A nanobody against a bacterial UPF0102 protein

The target is the UPF0102 protein GCM10011342_25150 from Alphaproteobacteria, or possibly one domain of it. Its binding site spans a helix, the following loop and strand, and the chain's tail. The binder is a nanobody of 118 residues.

Target sequence: MPARLTRQQAERRGRLAESIAALLLRLKGYRILAMRYKARGGEVDIVASRAGILVFVEVKARASHEAGITAVTAQARQRIAVAAERFISHKRLHPVPACRYDLITVRHLTPRHHKNAWRAGD

Starting binder: QVQLQESGGGLVQPGGSLRLSCAASGSTSGIFAMGWYRQVPGKERELVATILSAGLPLFADSARGRFTISRGNAKNTVYLQMNNLKPEDTAVYYCWSKDQTPSGRETWGQGTQVTVSS

The predicted pose of the binder on its target:
Amino acid sequence: MPARLTRQQAERRGRLAESIAALLLRLKGYRILAMRYKARGGEVDIVASRAGILVFVEVKARASHEAGITAVTAQARQRIAVAAERFISHKRLHPVPACRYDLITVRHLTPRHHKNAWRAGD
Amino acid sequence: QVQLQESGGGLVQPGGSLRLSCAASGSTSGIFAMGWYRQVPGKERELVATILSAGLPLFADSARGRFTISRGNAKNTVYLQMNNLKPEDTAVYYCWSKDQTPSGRETWGQGTQVTVSS
Repeated sequence: MPARLTRQQAERRGRLAESIAALLLRLKGYRILAMRYKARGGEVDIVASRAGILVFVEVKARASHEAGITAVTAQARQRIAVAAERFISHKRLHPVPACRYDLITVRHLTPRHHKNAWRAGD
Repeated sequence: QVQLQESGGGLVQPGGSLRLSCAASGSTSGIFAMGWYRQVPGKERELVATILSAGLPLFADSARGRFTISRGNAKNTVYLQMNNLKPEDTAVYYCWSKDQTPSGRETWGQGTQVTVSS
């Protein structure tokens, strides 16, 4: 059975996964606007844009891509939504741009990009 | 497809209040943002207030402190409470929405006149 990760190992795994995700997004032509964006009431791992679409990306590193998908809880989605909306407000973006919530799962350093993984209010 | 219906506009004296309502109908489950813009003849539409799906508002500077925006959860209705109205607030007020499709489709209401006159 796989051993549980220590807190330090999980943090290191998470930071590596975010770097892999950012690289994937850049290779796909996204511009990275922020990493580890934090605001009152929420956080989101990556804020990116491409073709006028503002994309809020959560990154999950797990033993399987399926486990990464299920790791995005309703509470996490709400916190990501708060962070996203504070980013829009802080940047004074009006009219509000097209927005999308994406997930990048990472298994053994292999990323998988799940576009439009959920909608606000889902 | 979303349809927006405004109500609540009218004539009011300076210092008065009005409450605008906008009801969304049709395919409303995909709405990401709703709000209000206004337009004075000969000028471009300008933001008044927006409320996003998580409930966070965005206000124009001219509206901050005097106006509030709220959303009815179950009914896809947005309210703009306008207090301490000034002649400069005279305009056509348009309800606006944006969905979460990749294109970010926008819908505009027909507009409601607000006139603030001494």

Numbering is sequential along each chain and follows no antibody scheme. Initially, the binder's CDR2 lies along the target helix near E85, while CDR1 and CDR3 approach the target's V96 and A120. Each step modifies the best design so far, called the parent. However plausible they seem, all structures and binding effects here are computed, and none is measured.

Swapping in L to F at position 52, L to E at position 58 and P to S at position 102 is predicted to give a stronger binder. In CDR2, F52 covers the target's E85, I88 and V96 as leucine did, while E58 turns a glancing contact into packing against the target's S89 and a hydrogen bond to its H94. S102 stays peripheral in CDR3. The broader ring and the new bond may both help, but their shares cannot be separated. This design becomes the parent.

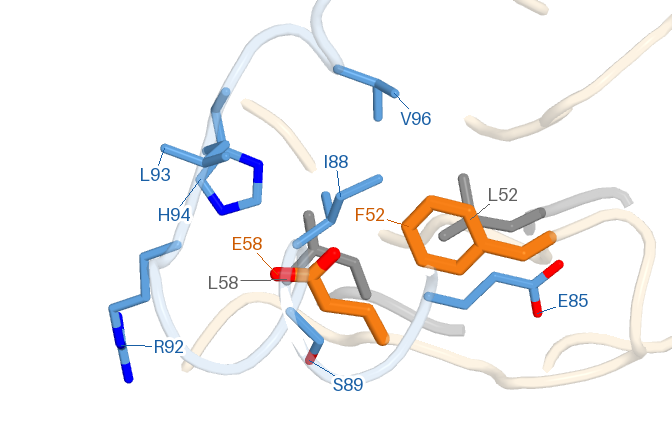
L to F at 52 and L to E at 58 near the target's E85, I88, S89, H94 and V96, with old side chains gray, new ones orange and target residues blue. Only one of the repeated predictions is pictured each time, with dashes for its possible hydrogen bonds; some don't hold up in repeat predictions, and the text doesn't count them.

For F to K at position 32, F to V at position 52 and L to V at position 56, the forecast is severe impairment. No reliable bound arrangement emerges. The parent's F32, in CDR1, and F52 both cover the target's I88 and V96, so trading these rings for a charge and a short branch plausibly strips a hydrophobic core. No single swap can be blamed, and the parent stays.

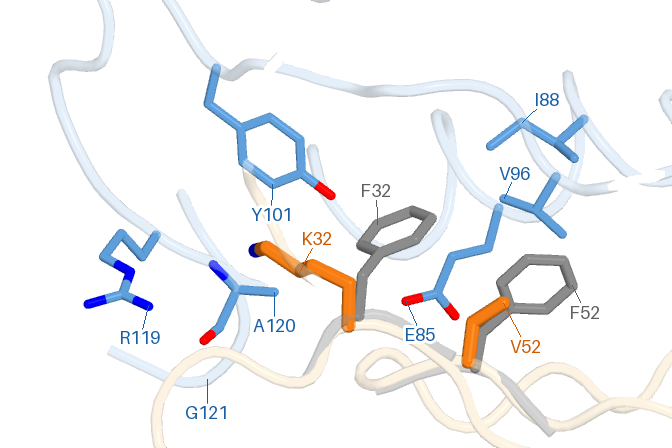
F to K at 32 and F to V at 52, overlaid on the parent's pose near the target's E85, I88 and V96.

In the mutant with S to L at position 53, predicted binding is greatly diminished. The serine's backbone hydrogen-bonds to the target's E85, whereas leucine lacks that bond and rests against the target's A120. The binder's Q100 also leaves the target's Y101. Leucine may be too large here, though the contacts alone do not explain so steep a fall.

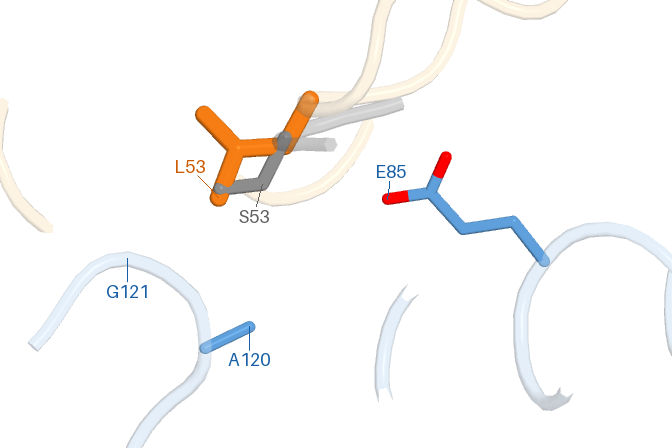
S to L at 53 beside the target's E85, A120 and G121.

Introduced into the parent, T to S at position 101 is a neutral change for predicted binding. Either residue only brushes the target's A98 and C99, so the lost methyl group probably has little to do. The parent keeps threonine.

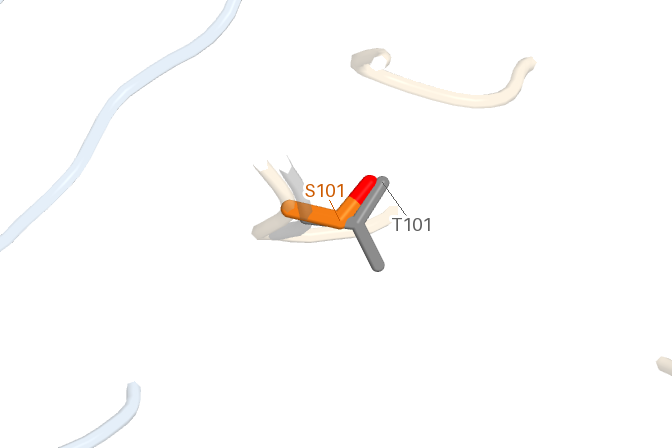
T to S at 101, with no target residue near enough to draw.

Swapping in A to Y at position 54 is expected to leave a weaker binder. Tyrosine keeps alanine's contact with the target's A81 and its backbone bond to E85, adds packing against Q78 and E85, and hydrogen-bonds to the backbone of G121. These gains do not account for the decline; perhaps the large ring fits the CDR2 turn only with strain. Alanine stays.

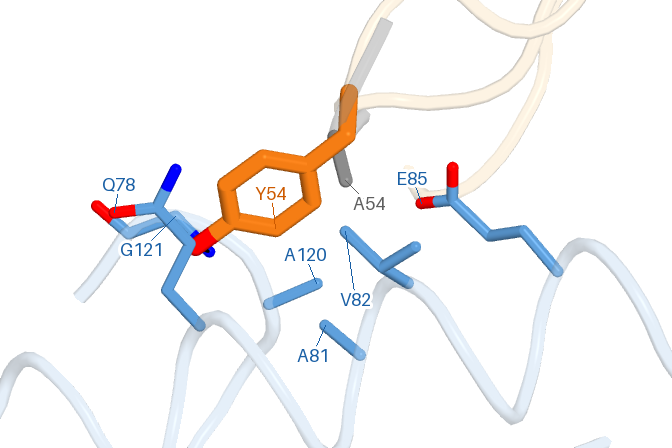
A to Y at 54 among the target's Q78, A81, E85 and G121.

Combining F to I at position 52, L to Q at position 56 and W to F at position 96 brings a probable severe impairment. The model finds no dependable placement for this variant. The swaps shrink both F52 and W96, which meet the target's V96, and put a polar group against its helix. Lost hydrophobic cover is a reasonable inference, but the individual effects are unknown.

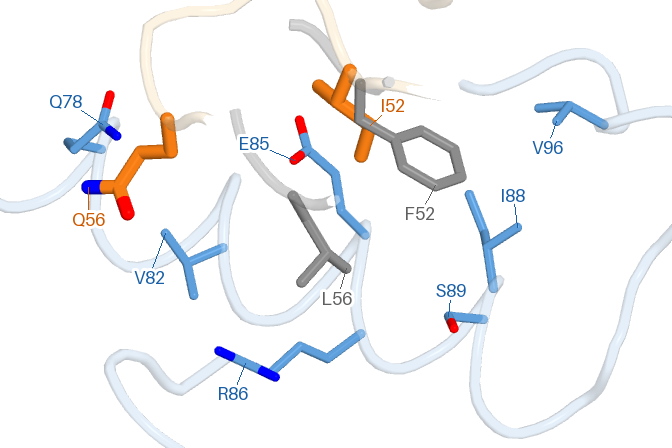
F to I at 52 and L to Q at 56, overlaid on the parent's pose near the target's E85, R86, I88 and V96.

With A to V at position 54, L to I at position 56 and S to G at position 102, predicted binding is preserved. V54 extends to the target's V82 and E85, I56 retains leucine's contacts with E85 and R86, and G102 has no consistent partner. These modest changes seem tolerated as a set, and none is carried forward.

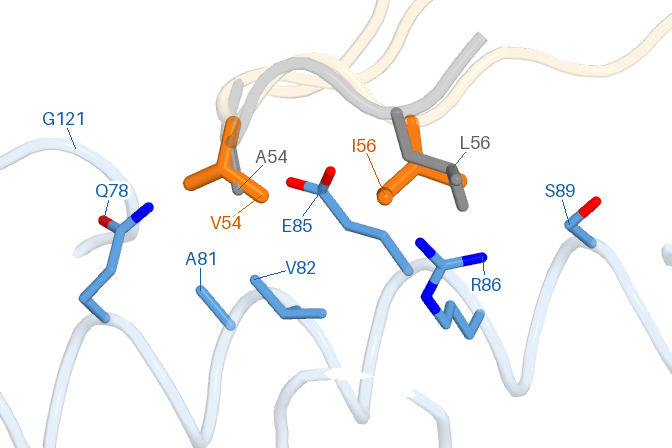
A to V at 54 and L to I at 56 along the target's A81, V82, E85 and R86.

Introducing S to V at position 53 is computed to be neutral for binding. Like leucine, valine gives up the backbone bond to the target's E85, touches its A120 and separates the binder's Q100 from the target's Y101. Those shared changes are therefore unlikely to explain leucine's penalty, and its greater length is the likelier cause. Serine remains.

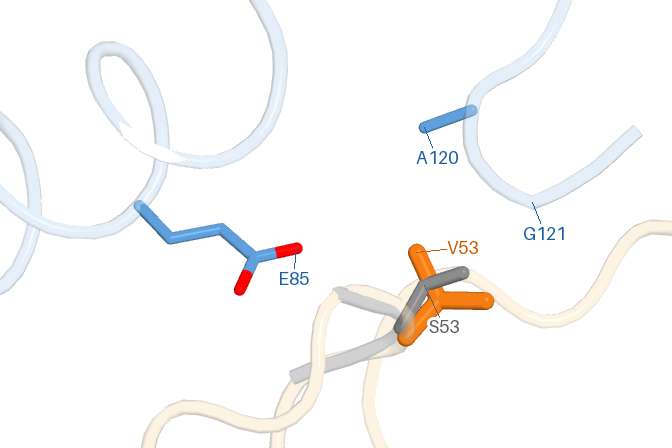
S to V at 53 beside the target's E85, A120 and G121.

Swapping in F to Y at position 52 should, by prediction, leave an equally good binder. The ring still lies against the target's E85, I88 and V96, and the added hydroxyl gains no hydrogen bond to the target. Either aromatic residue appears to serve, and the parent keeps phenylalanine.

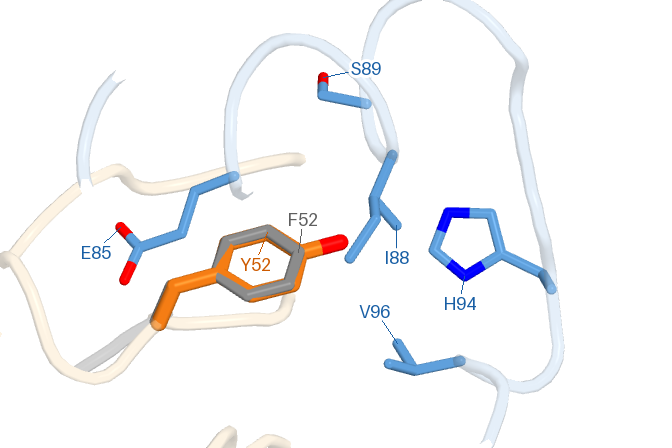
F to Y at 52 against the target's E85, I88 and V96.

For L to V at position 56, the forecast is improvement. Valine keeps the contacts with the target's E85 and R86, adds V82, and bonds to E85 through its backbone. The binder's F32 and S53 also gain contacts with E85. The shorter side chain may let CDR2 settle closer to the helix, which suggests that the earlier collapse involving this swap arose from its companions. This design becomes the parent.

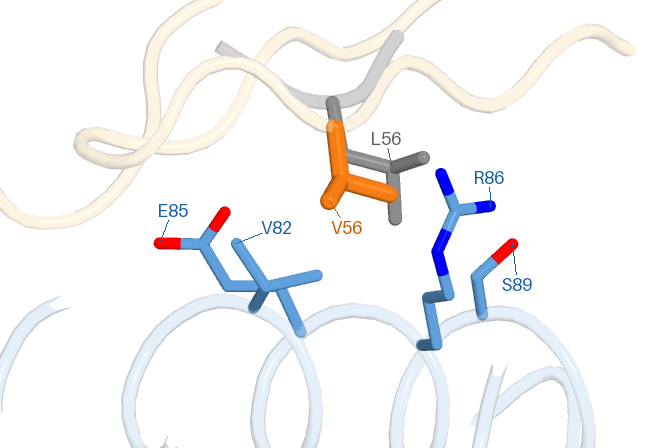
L to V at 56 against the target's V82, E85 and R86.

In the mutant with T to E at position 101, computed binding is preserved. Glutamate only grazes the target's A98 and R119, forming no salt bridge with the arginine, and the binder's Q100 loses its packing against A120. A nearby opposite charge seems to offer little at this fringe, so threonine stays.

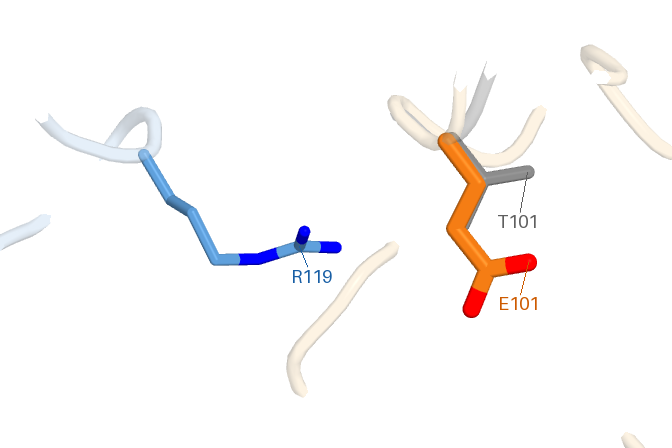
T to E at 101 near the target's R119.

Introduced into CDR3, K to S at position 98 is a predicted improvement for binding. Lysine lies against the target's V96 and P97 and bonds to the backbone of V96, while serine hardly reaches V96. The gains appear elsewhere: the binder's framework Y37 bonds to the target's H94, and its Q100 leaves the target's R119 to pack and pair backbone to backbone with C99. Removing the long, charged chain probably lets CDR3 meet the target strand. This design is the new parent.

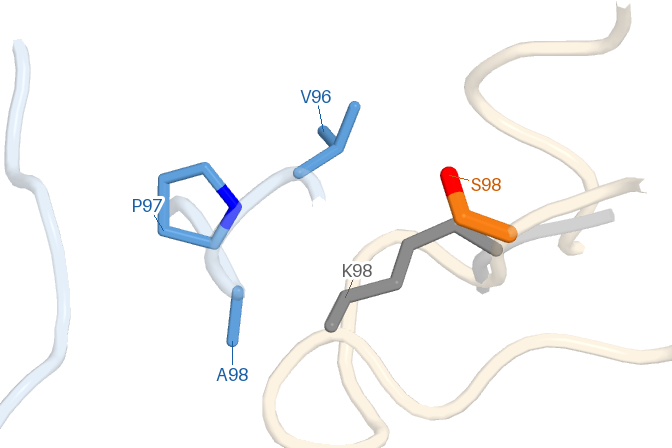
K to S at 98 beside the target's V96, P97 and A98.

Swapping in P to V at position 57 is expected to leave an equally good binder. Both residues merely skim the target's S89, and the proline ring seems unnecessary for shaping CDR2. The swap is not kept.

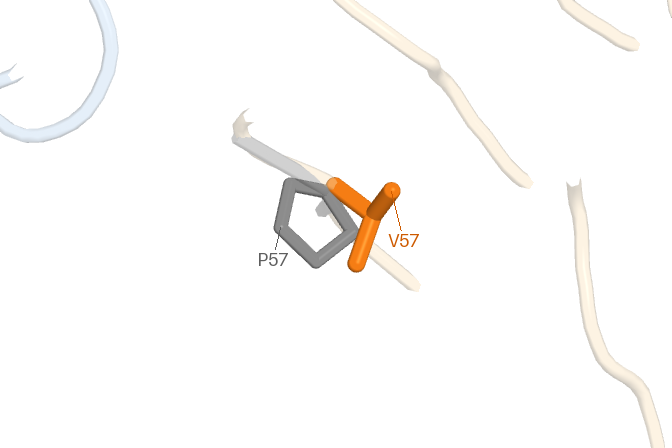
P to V at 57, with no target residue near enough to draw.

The verdict on S to D at position 98 is probable severe impairment. The binder shifts, taking this position from the target's V96 to its T110. The binder's F32 loses the target's E85 and A120, and its Y37 loses H94. A carboxylate, costly to strip of water, may be unwelcome beside the nonpolar V96 and P97. Serine stays.

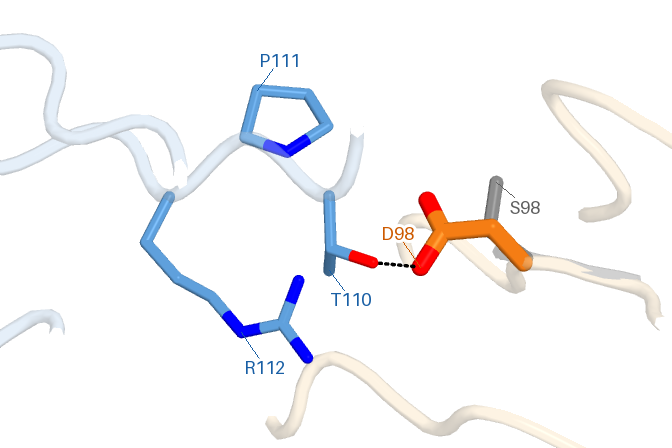
S to D at 98 near the target's T110, P111 and R112, with the parent overlaid on the new pose.

With F to I at position 32, S to N at position 53 and V to D at position 56, predicted binding is sharply diminished. No trustworthy complex is obtained. The swaps remove a central ring, enlarge a residue bonded to the target's E85 and place a negative charge next to that same glutamate. Any of these could contribute, and the parent stands.

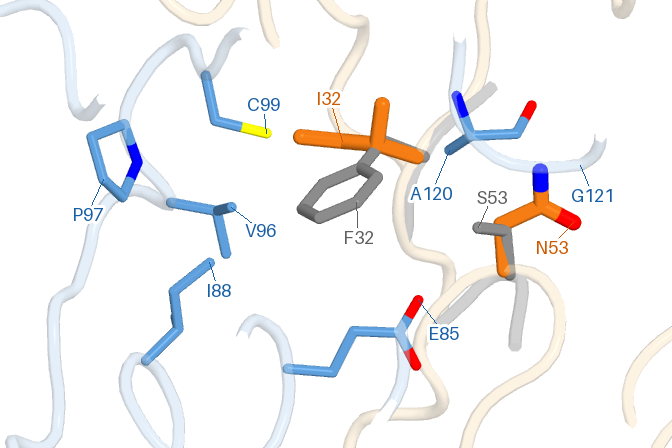
F to I at 32 and S to N at 53, overlaid on the parent's pose near the target's E85, I88, V96 and A120.

Introducing E to N at position 58 is a setback for predicted binding. Asparagine stays against the target's S89 and hydrogen-bonds to it, but the bonds to the target's H94 from both this position and the binder's Y37 disappear. Glutamate's reach or charge apparently suits the histidine better, and it is retained.

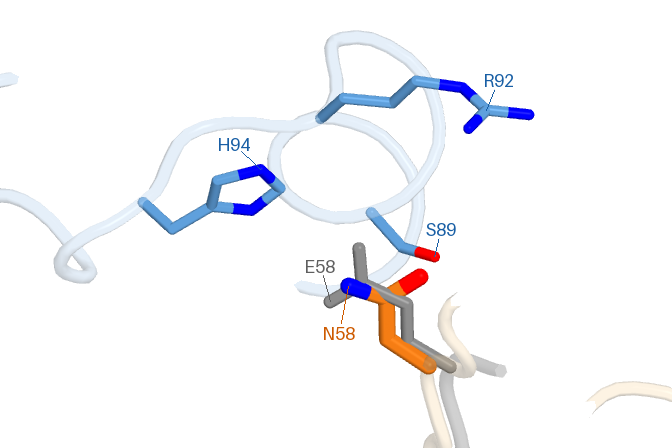
E to N at 58 near the target's S89, R92 and H94.

Swapping in F to I at position 32 alone is predicted to leave a weaker binder. Phenylalanine spans the target's E85, I88, V96, C99 and A120, whereas isoleucine only grazes V96 and C99. The binder's V56 also loses its backbone bond to E85. Hydrophobicity seems insufficient without the ring's breadth. The loss is milder than when positions 53 and 56 change too, implying further harm from one or both of those swaps.

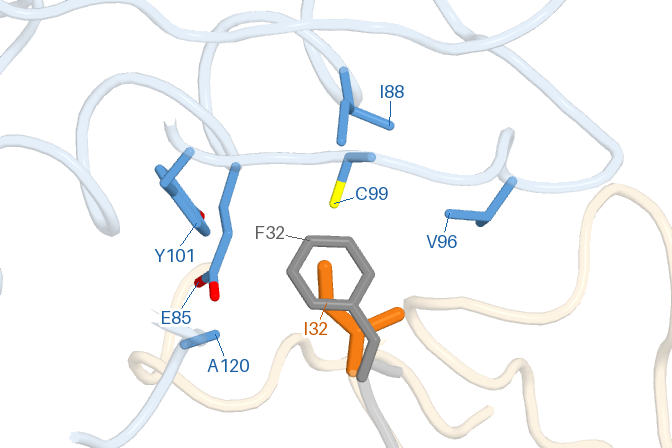
F to I at 32 among the target's E85, I88, V96, C99 and A120.

The best design is therefore the parent formed by K to S at position 98, carrying F52, V56, E58, S98 and S102. It is predicted to bind far better than the starting nanobody, with a confidently modelled interface.

Final binder: QVQLQESGGGLVQPGGSLRLSCAASGSTSGIFAMGWYRQVPGKERELVATIFSAGVPEFADSARGRFTISRGNAKNTVYLQMNNLKPEDTAVYYCWSSDQTSSGRETWGQGTQVTVSS

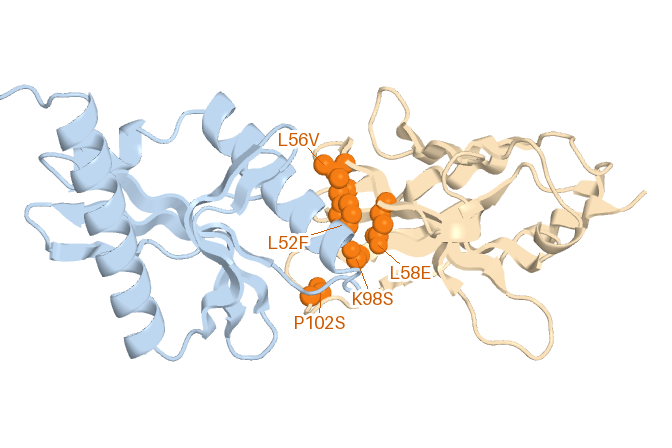
The final complex, with the target pale blue, the binder pale orange and side chains that differ from the start as orange spheres.

The predictions favor aromatic cover for the target's I88 and V96, from phenylalanine at binder position 32 and phenylalanine or tyrosine at 52, with the binder's W96 alongside. Around the target's E85 they favor compact CDR2 residues: serine or valine at 53, alanine at 54 and valine at 56, with backbone groups supplying hydrogen bonds. The target's H94 is best served by the binder's E58 and Y37, and a small, uncharged residue at binder position 98 appears to let Q100 pair with the target's C99. Binder positions 57 and 101 tolerate the swaps tried without gain.

The same predictions argue against leucine at 53, tyrosine at 54, asparagine at 58, lysine or especially aspartate at 98, and designs that give up the rings at 32 or 52. On this surface, a close fit of the loops appears to matter more than extra contacts from any one side chain.